Mutating a minibinder against an IS110 family transposase

The target is a transposase of the IS116/IS110/IS902 family from Burkholderiales.

Target sequence: MQCLYCPDSSHKREEPKSDRLLDELDATVGKALAPIREHARLLTTMPGVSDLTANVIVAEIGVDMTRFPTAGHLLSWAGMCPRNDESAGKRRSTRLRLGGHWLKATLVTAAWAAVRVKTGYLHAQFLRIKARRGGKKAILAVAASMLTAAYHMLRDGTEYNDLGAGFFDHRDQSKTIKRLLKRLDDLGYAIQPLPQTA

Starting binder: DSEDRILMIFVMVFARFIRENPDISDEEVLRIAREELLEYLEAYLLVRYIEDDVDPDSEEDQAFIDRMLARLTRLLRRLLRRRRRR

In silico complex, binder last:
Amino acid sequence: MQCLYCPDSSHKREEPKSDRLLDELDATVGKALAPIREHARLLTTMPGVSDLTANVIVAEIGVDMTRFPTAGHLLSWAGMCPRNDESAGKRRSTRLRLGGHWLKATLVTAAWAAVRVKTGYLHAQFLRIKARRGGKKAILAVAASMLTAAYHMLRDGTEYNDLGAGFFDHRDQSKTIKRLLKRLDDLGYAIQPLPQTA
Amino acid sequence: DSEDRILMIFVMVFARFIRENPDISDEEVLRIAREELLEYLEAYLLVRYIEDDVDPDSEEDQAFIDRMLARLTRLLRRLLRRRRRR
């Protein structure tokens, strides 16, 4: 829908003058449009987020993250909040499901692609939640995590920072190692850590 | 309304895609766009099934998919014709 005119501006009322004004406005509008392009680019640094997916997300949530004081406000606005207290009695379908479901569908599409990246944090998150709640709820949780990451990336102007597939193992490993060492100690064994253990 | 919005977003994204890939054929653009929309429509139906507790209905769901793909195809063909002056 872009309308760029050649200026033959001099003496007709608007059309030729519009082309010169558009040249001047293009410099100003270019600055105004640069955040939209940069926001979409930032989102594509997240695994599973294609150019198409990024543009749908930006079109749905906008570029102004100050509308959402926290990531939780964005998630609630998108209908992806994990708590349902604010949704009192909203378990049933609503007439507005098409609008809210498109953003969710976009994020679910991205989440399926993201979890295929086996070295990534989102893959590890998916497997961890899938073991407890099944694949459908796991993918929705990953989608919510991706929207949370998008919020911070857009607010802060930063690229995606992957915590890695080992994130949960490292955190849980300390607890697991302590438990296993205690069991082995109770049985009379002493174990020393491997040199590569963090 | 929301269907129109999603289709217009697809058209806008593919207008940029065409501009960035000047050697791509009209048919390849349509193939890629239909494949991408199908993936989104399947995700949309999944969200409906889970969140609205709606049972799948293969005939109704397929009719919805076919209608949306046909609408995208028509919009993109108009875009491709205008961009190439055909």

All structures and binding effects here are computed predictions, not measurements.

Round 1 makes R48K in the binder's second helix, where arginine only grazes the target's H101. The predicted effect on binding is neutral, so the starting design stays. Lysine keeps both the positive charge and the glancing contact.

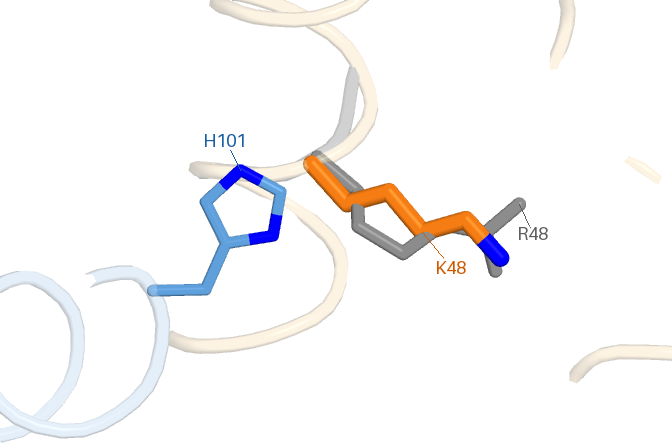
R48K beside the target's H101, with the old side chain gray, the new one orange and the target's residues blue. In every panel, a dashed line is a polar contact in that particular model; the text counts only contacts that most of the models share.

Round 2 tries V13R+R16K+D52I. In the first helix, V13 rests on the target's L52 and N55, and R16 brushes that same N55. In the second, D52 skims the target's S93 and H101. The prediction flags a possible affinity loss, and the set is dropped. No reliable pose emerges, though putting a charged arginine against a leucine may be unfavorable.

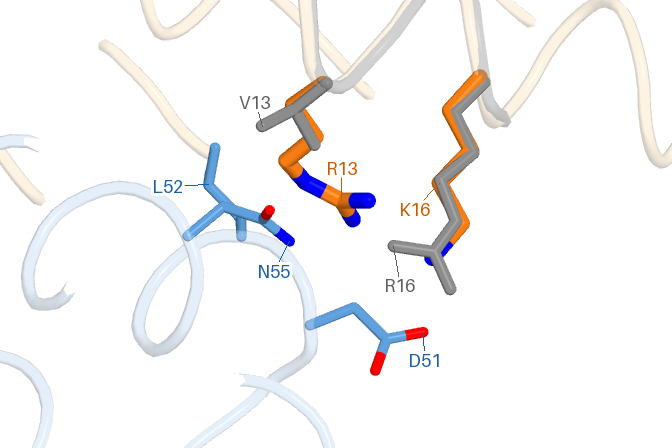
V13R and R16K laid onto the earlier pose, near the target's D51, L52 and N55.

Round 3 is F10L+Y44F+L46V. F10 sits against the target's L52, Y44 against its H101 and W102, and L46 just reaches its V108 and W112. Predicted binding worsens, so none is kept. Without a dependable pose, the loss cannot be traced to any of these smaller side chains.

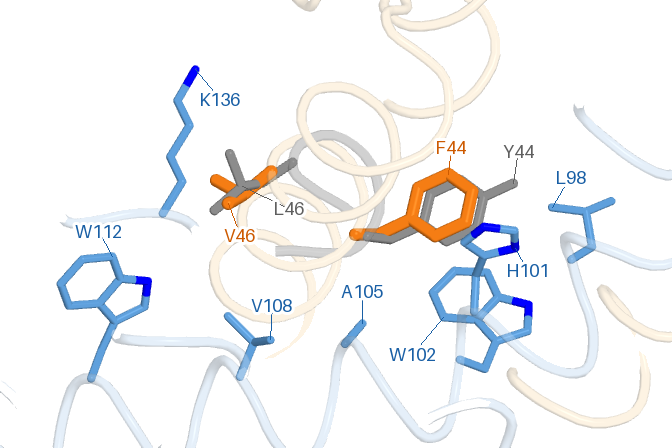
Y44F and L46V laid onto the earlier pose, near the target's H101, W102, V108 and W112.

Round 4 makes Y40F in the second helix, where tyrosine lies against the target's L52, T106 and T109 and hydrogen bonds to its T53. Per the model, recognition of the target is probably left intact, and tyrosine stays. Phenylalanine keeps only the target's T106, while binder residues M12, R48 and R82 pick up its V29, H101 and D19, respectively. The hydroxyl seems dispensable, or the new contacts make up for it.

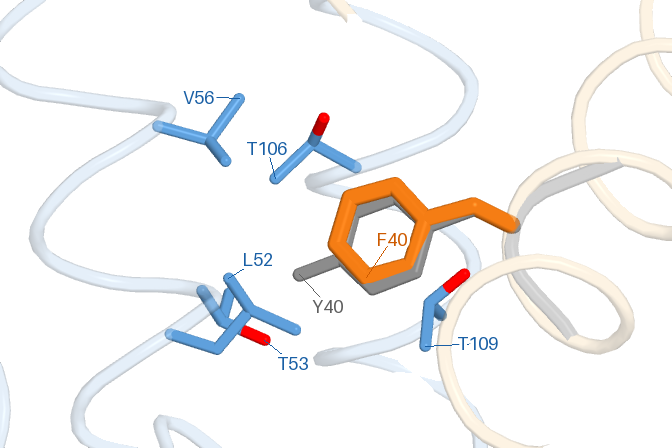
Y40F near the target's L52, T53, T106 and T109, with the old binder laid onto the new pose.

Round 5 tries E51Y, replacing a second-helix glutamate that leans on the target's K104 and forms a salt bridge with it. The computed effect is neutral, and the mutation is set aside. Tyrosine meets the target's K104 and L140, perhaps trading charge pairing for packing, although contacts also change elsewhere.

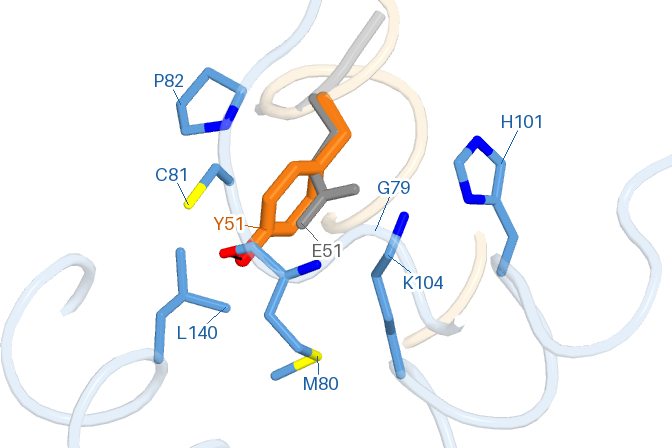
E51Y near the target's K104 and L140, with the old binder laid onto the new pose.

Round 6 is A43L, at a second-helix alanine nestled against the target's A105 and V108. The model flags a possible loss of affinity, so alanine stays. The variant has no trustworthy pose, but a lone mutation points to this site, which plausibly lacks room for leucine.

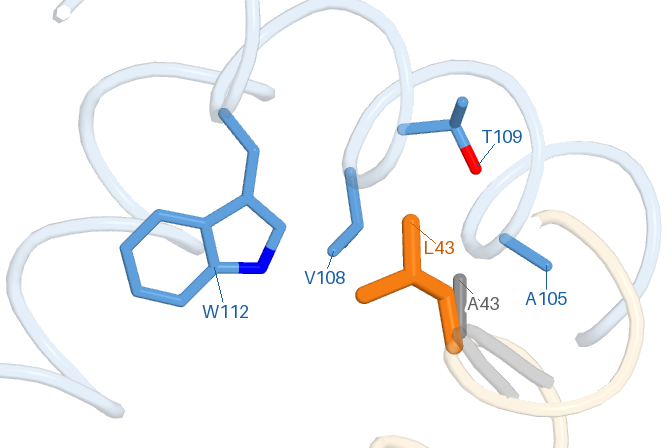
A43L laid onto the earlier pose, near the target's A105, V108, T109 and W112.

Round 7 combines R5M+R16M+Y44Q. R5, in the first helix, forms a salt bridge with the target's E60 and a hydrogen bond to its A59 backbone. R16 grazes the target's N55, and Y44 covers its H101 and W102. Binding is expected to worsen, and the set is discarded. The pose is uncertain, but losing a charge pair and an aromatic ring could both contribute.

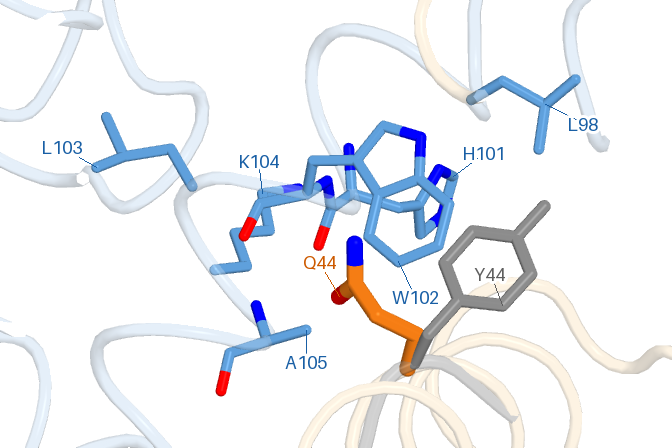
Y44Q laid onto the earlier pose, near the target's H101, W102 and A105.

Round 8 makes Y40L, returning to the tyrosine that contacts the target's L52, T53, T106 and T109. Per the model, this probably enhances recognition by a large margin, and it becomes the best design so far. Leucine settles against the target's W102, A105 and T106. Since phenylalanine made little difference, the gain likely comes from a compact, branched side chain fitting this helix better than a flat ring.

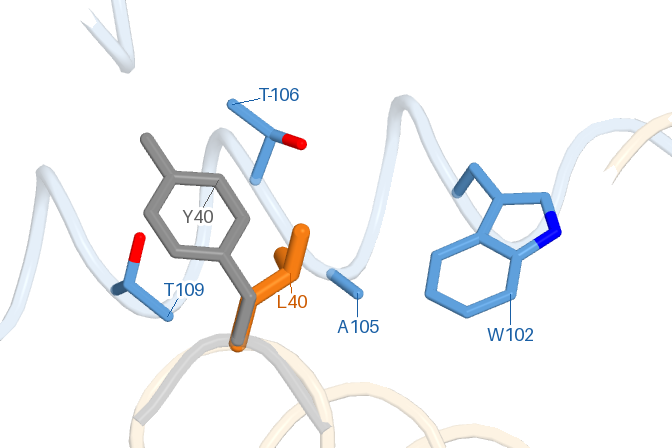
Y40L near the target's W102, A105 and T106, with the old binder laid onto the new pose.

Round 9 adds D1K+R19V+E36L to that design. D1 and R19 have no stable target contact, while E36, in the second helix, lies against the target's L52. The predicted effect is strongly negative, and the set is dropped. Leucine keeps that contact and the other two still make none, so the contacts do not explain the loss.

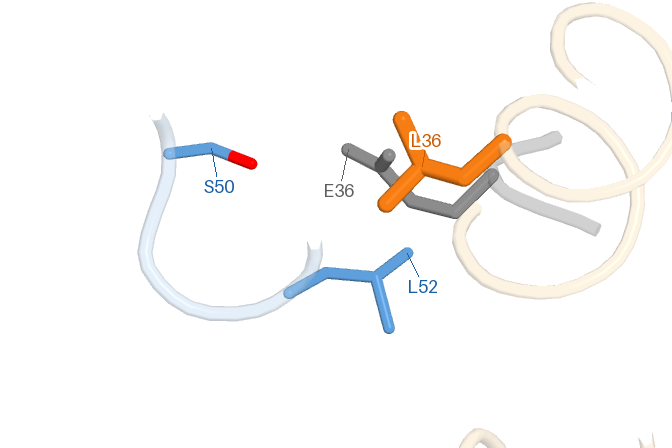
E36L beside the target's S50 and L52.

Round 10 tries Y44M+R48K+E51N. Y44 now rests on the target's H101, W102 and A105, R48 brushes its H101, and E51 pairs with its K104. The prediction flags a possible affinity loss, so none carries forward. Methionine and lysine keep their predecessors' partners, but asparagine loses the salt bridge and most of the packing. R48K alone was neutral earlier, which casts suspicion on the lost ring at 44, the loosened contact at 51, or both.

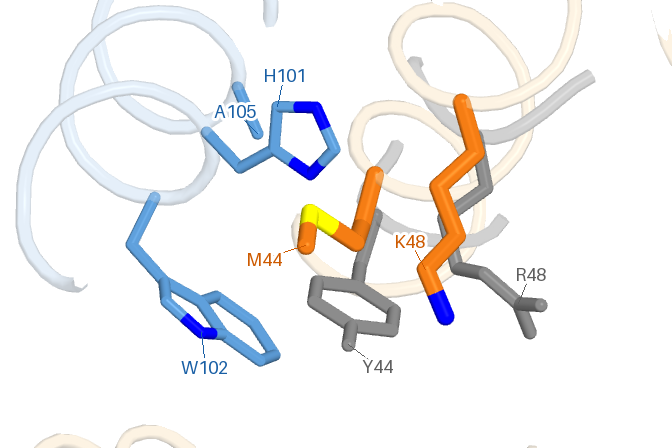
Y44M and R48K beside the target's H101, W102 and A105.

Round 11 is M8W+E36V+I50F. M8 has no lasting target contact, E36 meets the target's L52, and I50 lies along its K136. Modelled binding worsens sharply, and the set is rejected. Tryptophan reaches the target's Y5, C6 and L25, valine keeps its L52, and phenylalanine adds its L140. However, the pose shifts and the binder's D52 loses a hydrogen bond to the target's H101. The added bulk may create contacts at the expense of the overall fit.

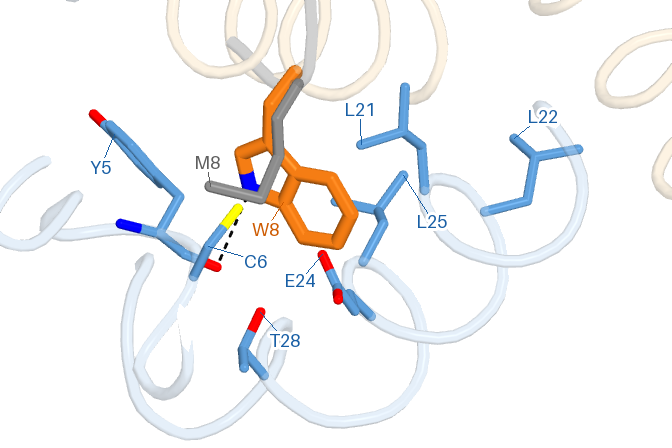
M8W near the target's Y5, C6 and L25.

Round 12 makes E3N early in the first helix, where glutamate skims the target's W102. Per the model, recognition is probably unchanged, and glutamate stays. Asparagine makes the same faint contact, suggesting a peripheral position.

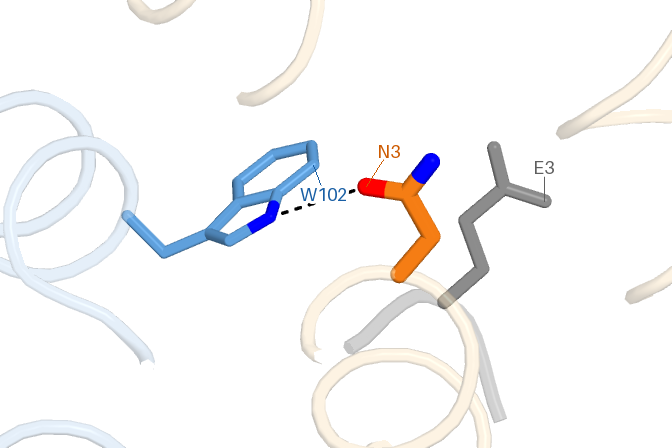
E3N beside the target's W102.

Round 13 tries I9L+M12A+Y49S. I9 sits against the target's V56 and A59, M12 against its L33, and Y49 has no regular partner. The predicted effect is positive, and all three join Y40L in the best design so far. Leucine keeps the same nonpolar patch, alanine only grazes the target's V29, and serine stays out of contact. Elsewhere, the binder's L46 gains the target's K136, while its E39 leaves the target's T109. The helices may seat more comfortably, but no single mutation can take the credit.

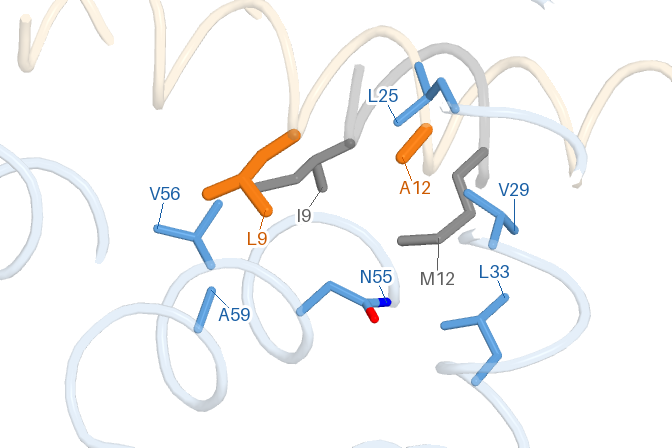
I9L and M12A near the target's V29, L33, V56 and A59.

Round 14 is D53G, in a binder loop that just reaches the target's R91. The model flags this as possibly making no difference to affinity, so aspartate stays. Glycine loses the faint contact, which seems to matter little, and the target's D26 switches its salt bridge from the binder's R19 to its R82.

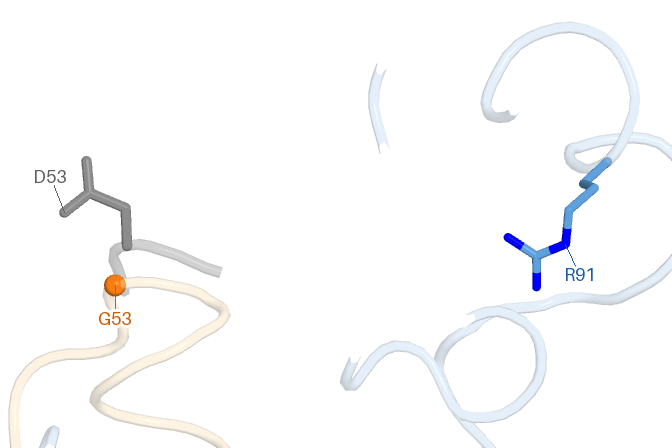
D53G near the target's R91.

Round 15 makes V13F, at the valine lying against the target's L52 and N55. Predicted binding improves, and the mutation joins the best design so far. Phenylalanine covers the target's D51 and L52, and the binder's E39 regains the target's T109. A broad, uncharged ring probably suits this surface, whereas arginine here, in round 2, brought charge along with size.

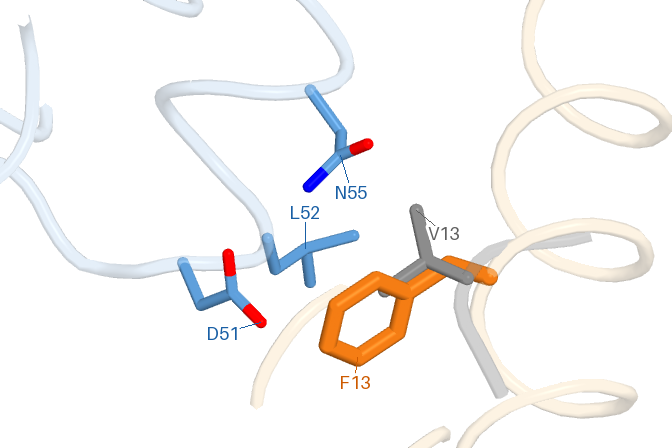
V13F beside the target's D51, L52 and N55.

Round 16 combines R5L+L9Y+F10V. R5 holds the target's E60 and A59 backbone, L9 rests on its A59, and F10 on its L52. Per the model, the set probably impairs recognition, and it is dropped. Leucine and valine hardly reach the target, and the binder's L40 loses the target's W102 and A105. Tyrosine gains packing and a hydrogen bond to the target's E60, apparently too little to compensate.

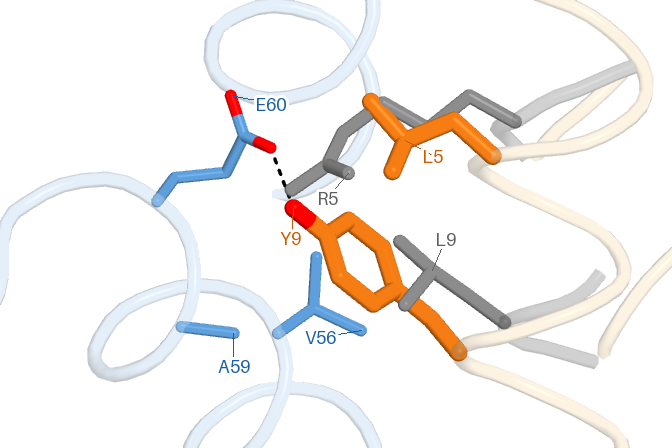
L9Y and R5L beside the target's V56, A59 and E60.

Round 17 tries L41F+R48Q+R82H. L41 leans on the target's W102, and R48 now lacks a stable contact. R82, in the third helix, lies against the target's D19 and forms salt bridges with its D23 and D26. The computed effect is strongly negative, and none is kept. Phenylalanine retains the target's W102, glutamine brushes its L96 and R97, and histidine only grazes its D23. Shorter and mostly uncharged, histidine loses the salt bridges, a likely cause that this round does not isolate.

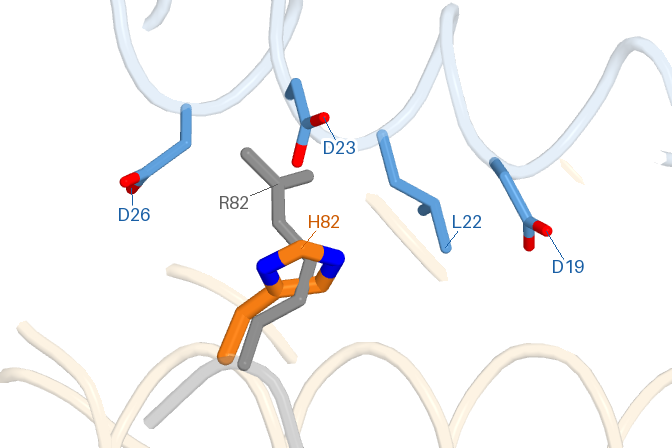
R82H near the target's D19, D23 and D26.

Round 18 is S2P+R19E+E51D. S2 hydrogen bonds to the target's W102, R19 pairs with its D26, and E51 with its K104. The prediction flags affinity as possibly unchanged, so the best design so far stands. Proline loses the hydrogen bond and glutamate the salt bridge, suggesting neither is essential, while aspartate preserves the pairing with the target's K104.

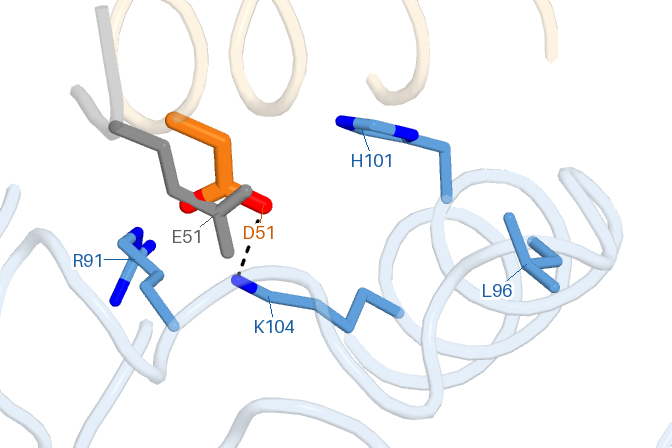
E51D near the target's H101 and K104.

The best design overall carries I9L+M12A+V13F+Y40L+Y49S. It has a confidently modelled interface and is predicted to bind far better than the start.

Final binder: DSEDRILMLFVAFFARFIRENPDISDEEVLRIAREELLELLEAYLLVRSIEDDVDPDSEEDQAFIDRMLARLTRLLRRLLRRRRRR

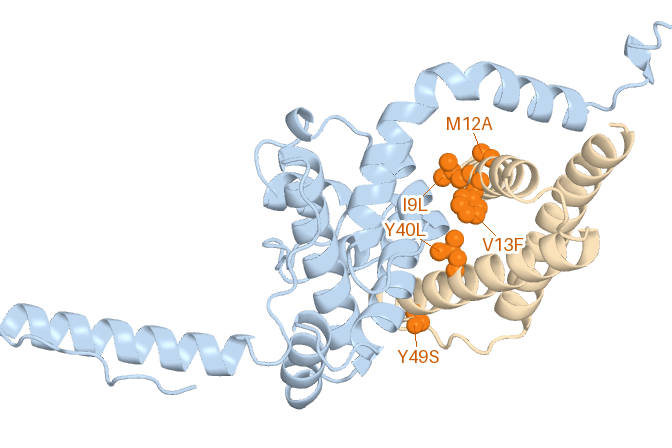
The final complex, with the target pale blue, the binder pale orange and the side chains changed from the start as orange spheres.

The predictions favor a closely fitted nonpolar face against the target's W102, A105, T106 and V108. The clearest preferences are at binder position 40, for leucine over an aromatic ring, and at 43, for alanine over leucine. The binder's I6, L41, Y44, F64 and M68 also gather around that tryptophan. At the target's L52, the predictions favor phenylalanine at binder position 13, alongside F10 and E36. Leucine at 9 and alanine at 12 are supported only as a group with Y49S.

Around this core, the favored design matches charges: the binder's R5 with the target's E60, its R82 with the target's D23 and D26, and an acid at 51 with the target's K104, though tyrosine is tolerated there. The predictions argue against added bulk at binder position 43. More tentatively, because these mutations came in groups, they also discourage replacing the binder's R5, F10, E36, Y44 or R82, or adding large rings at 8 and 50.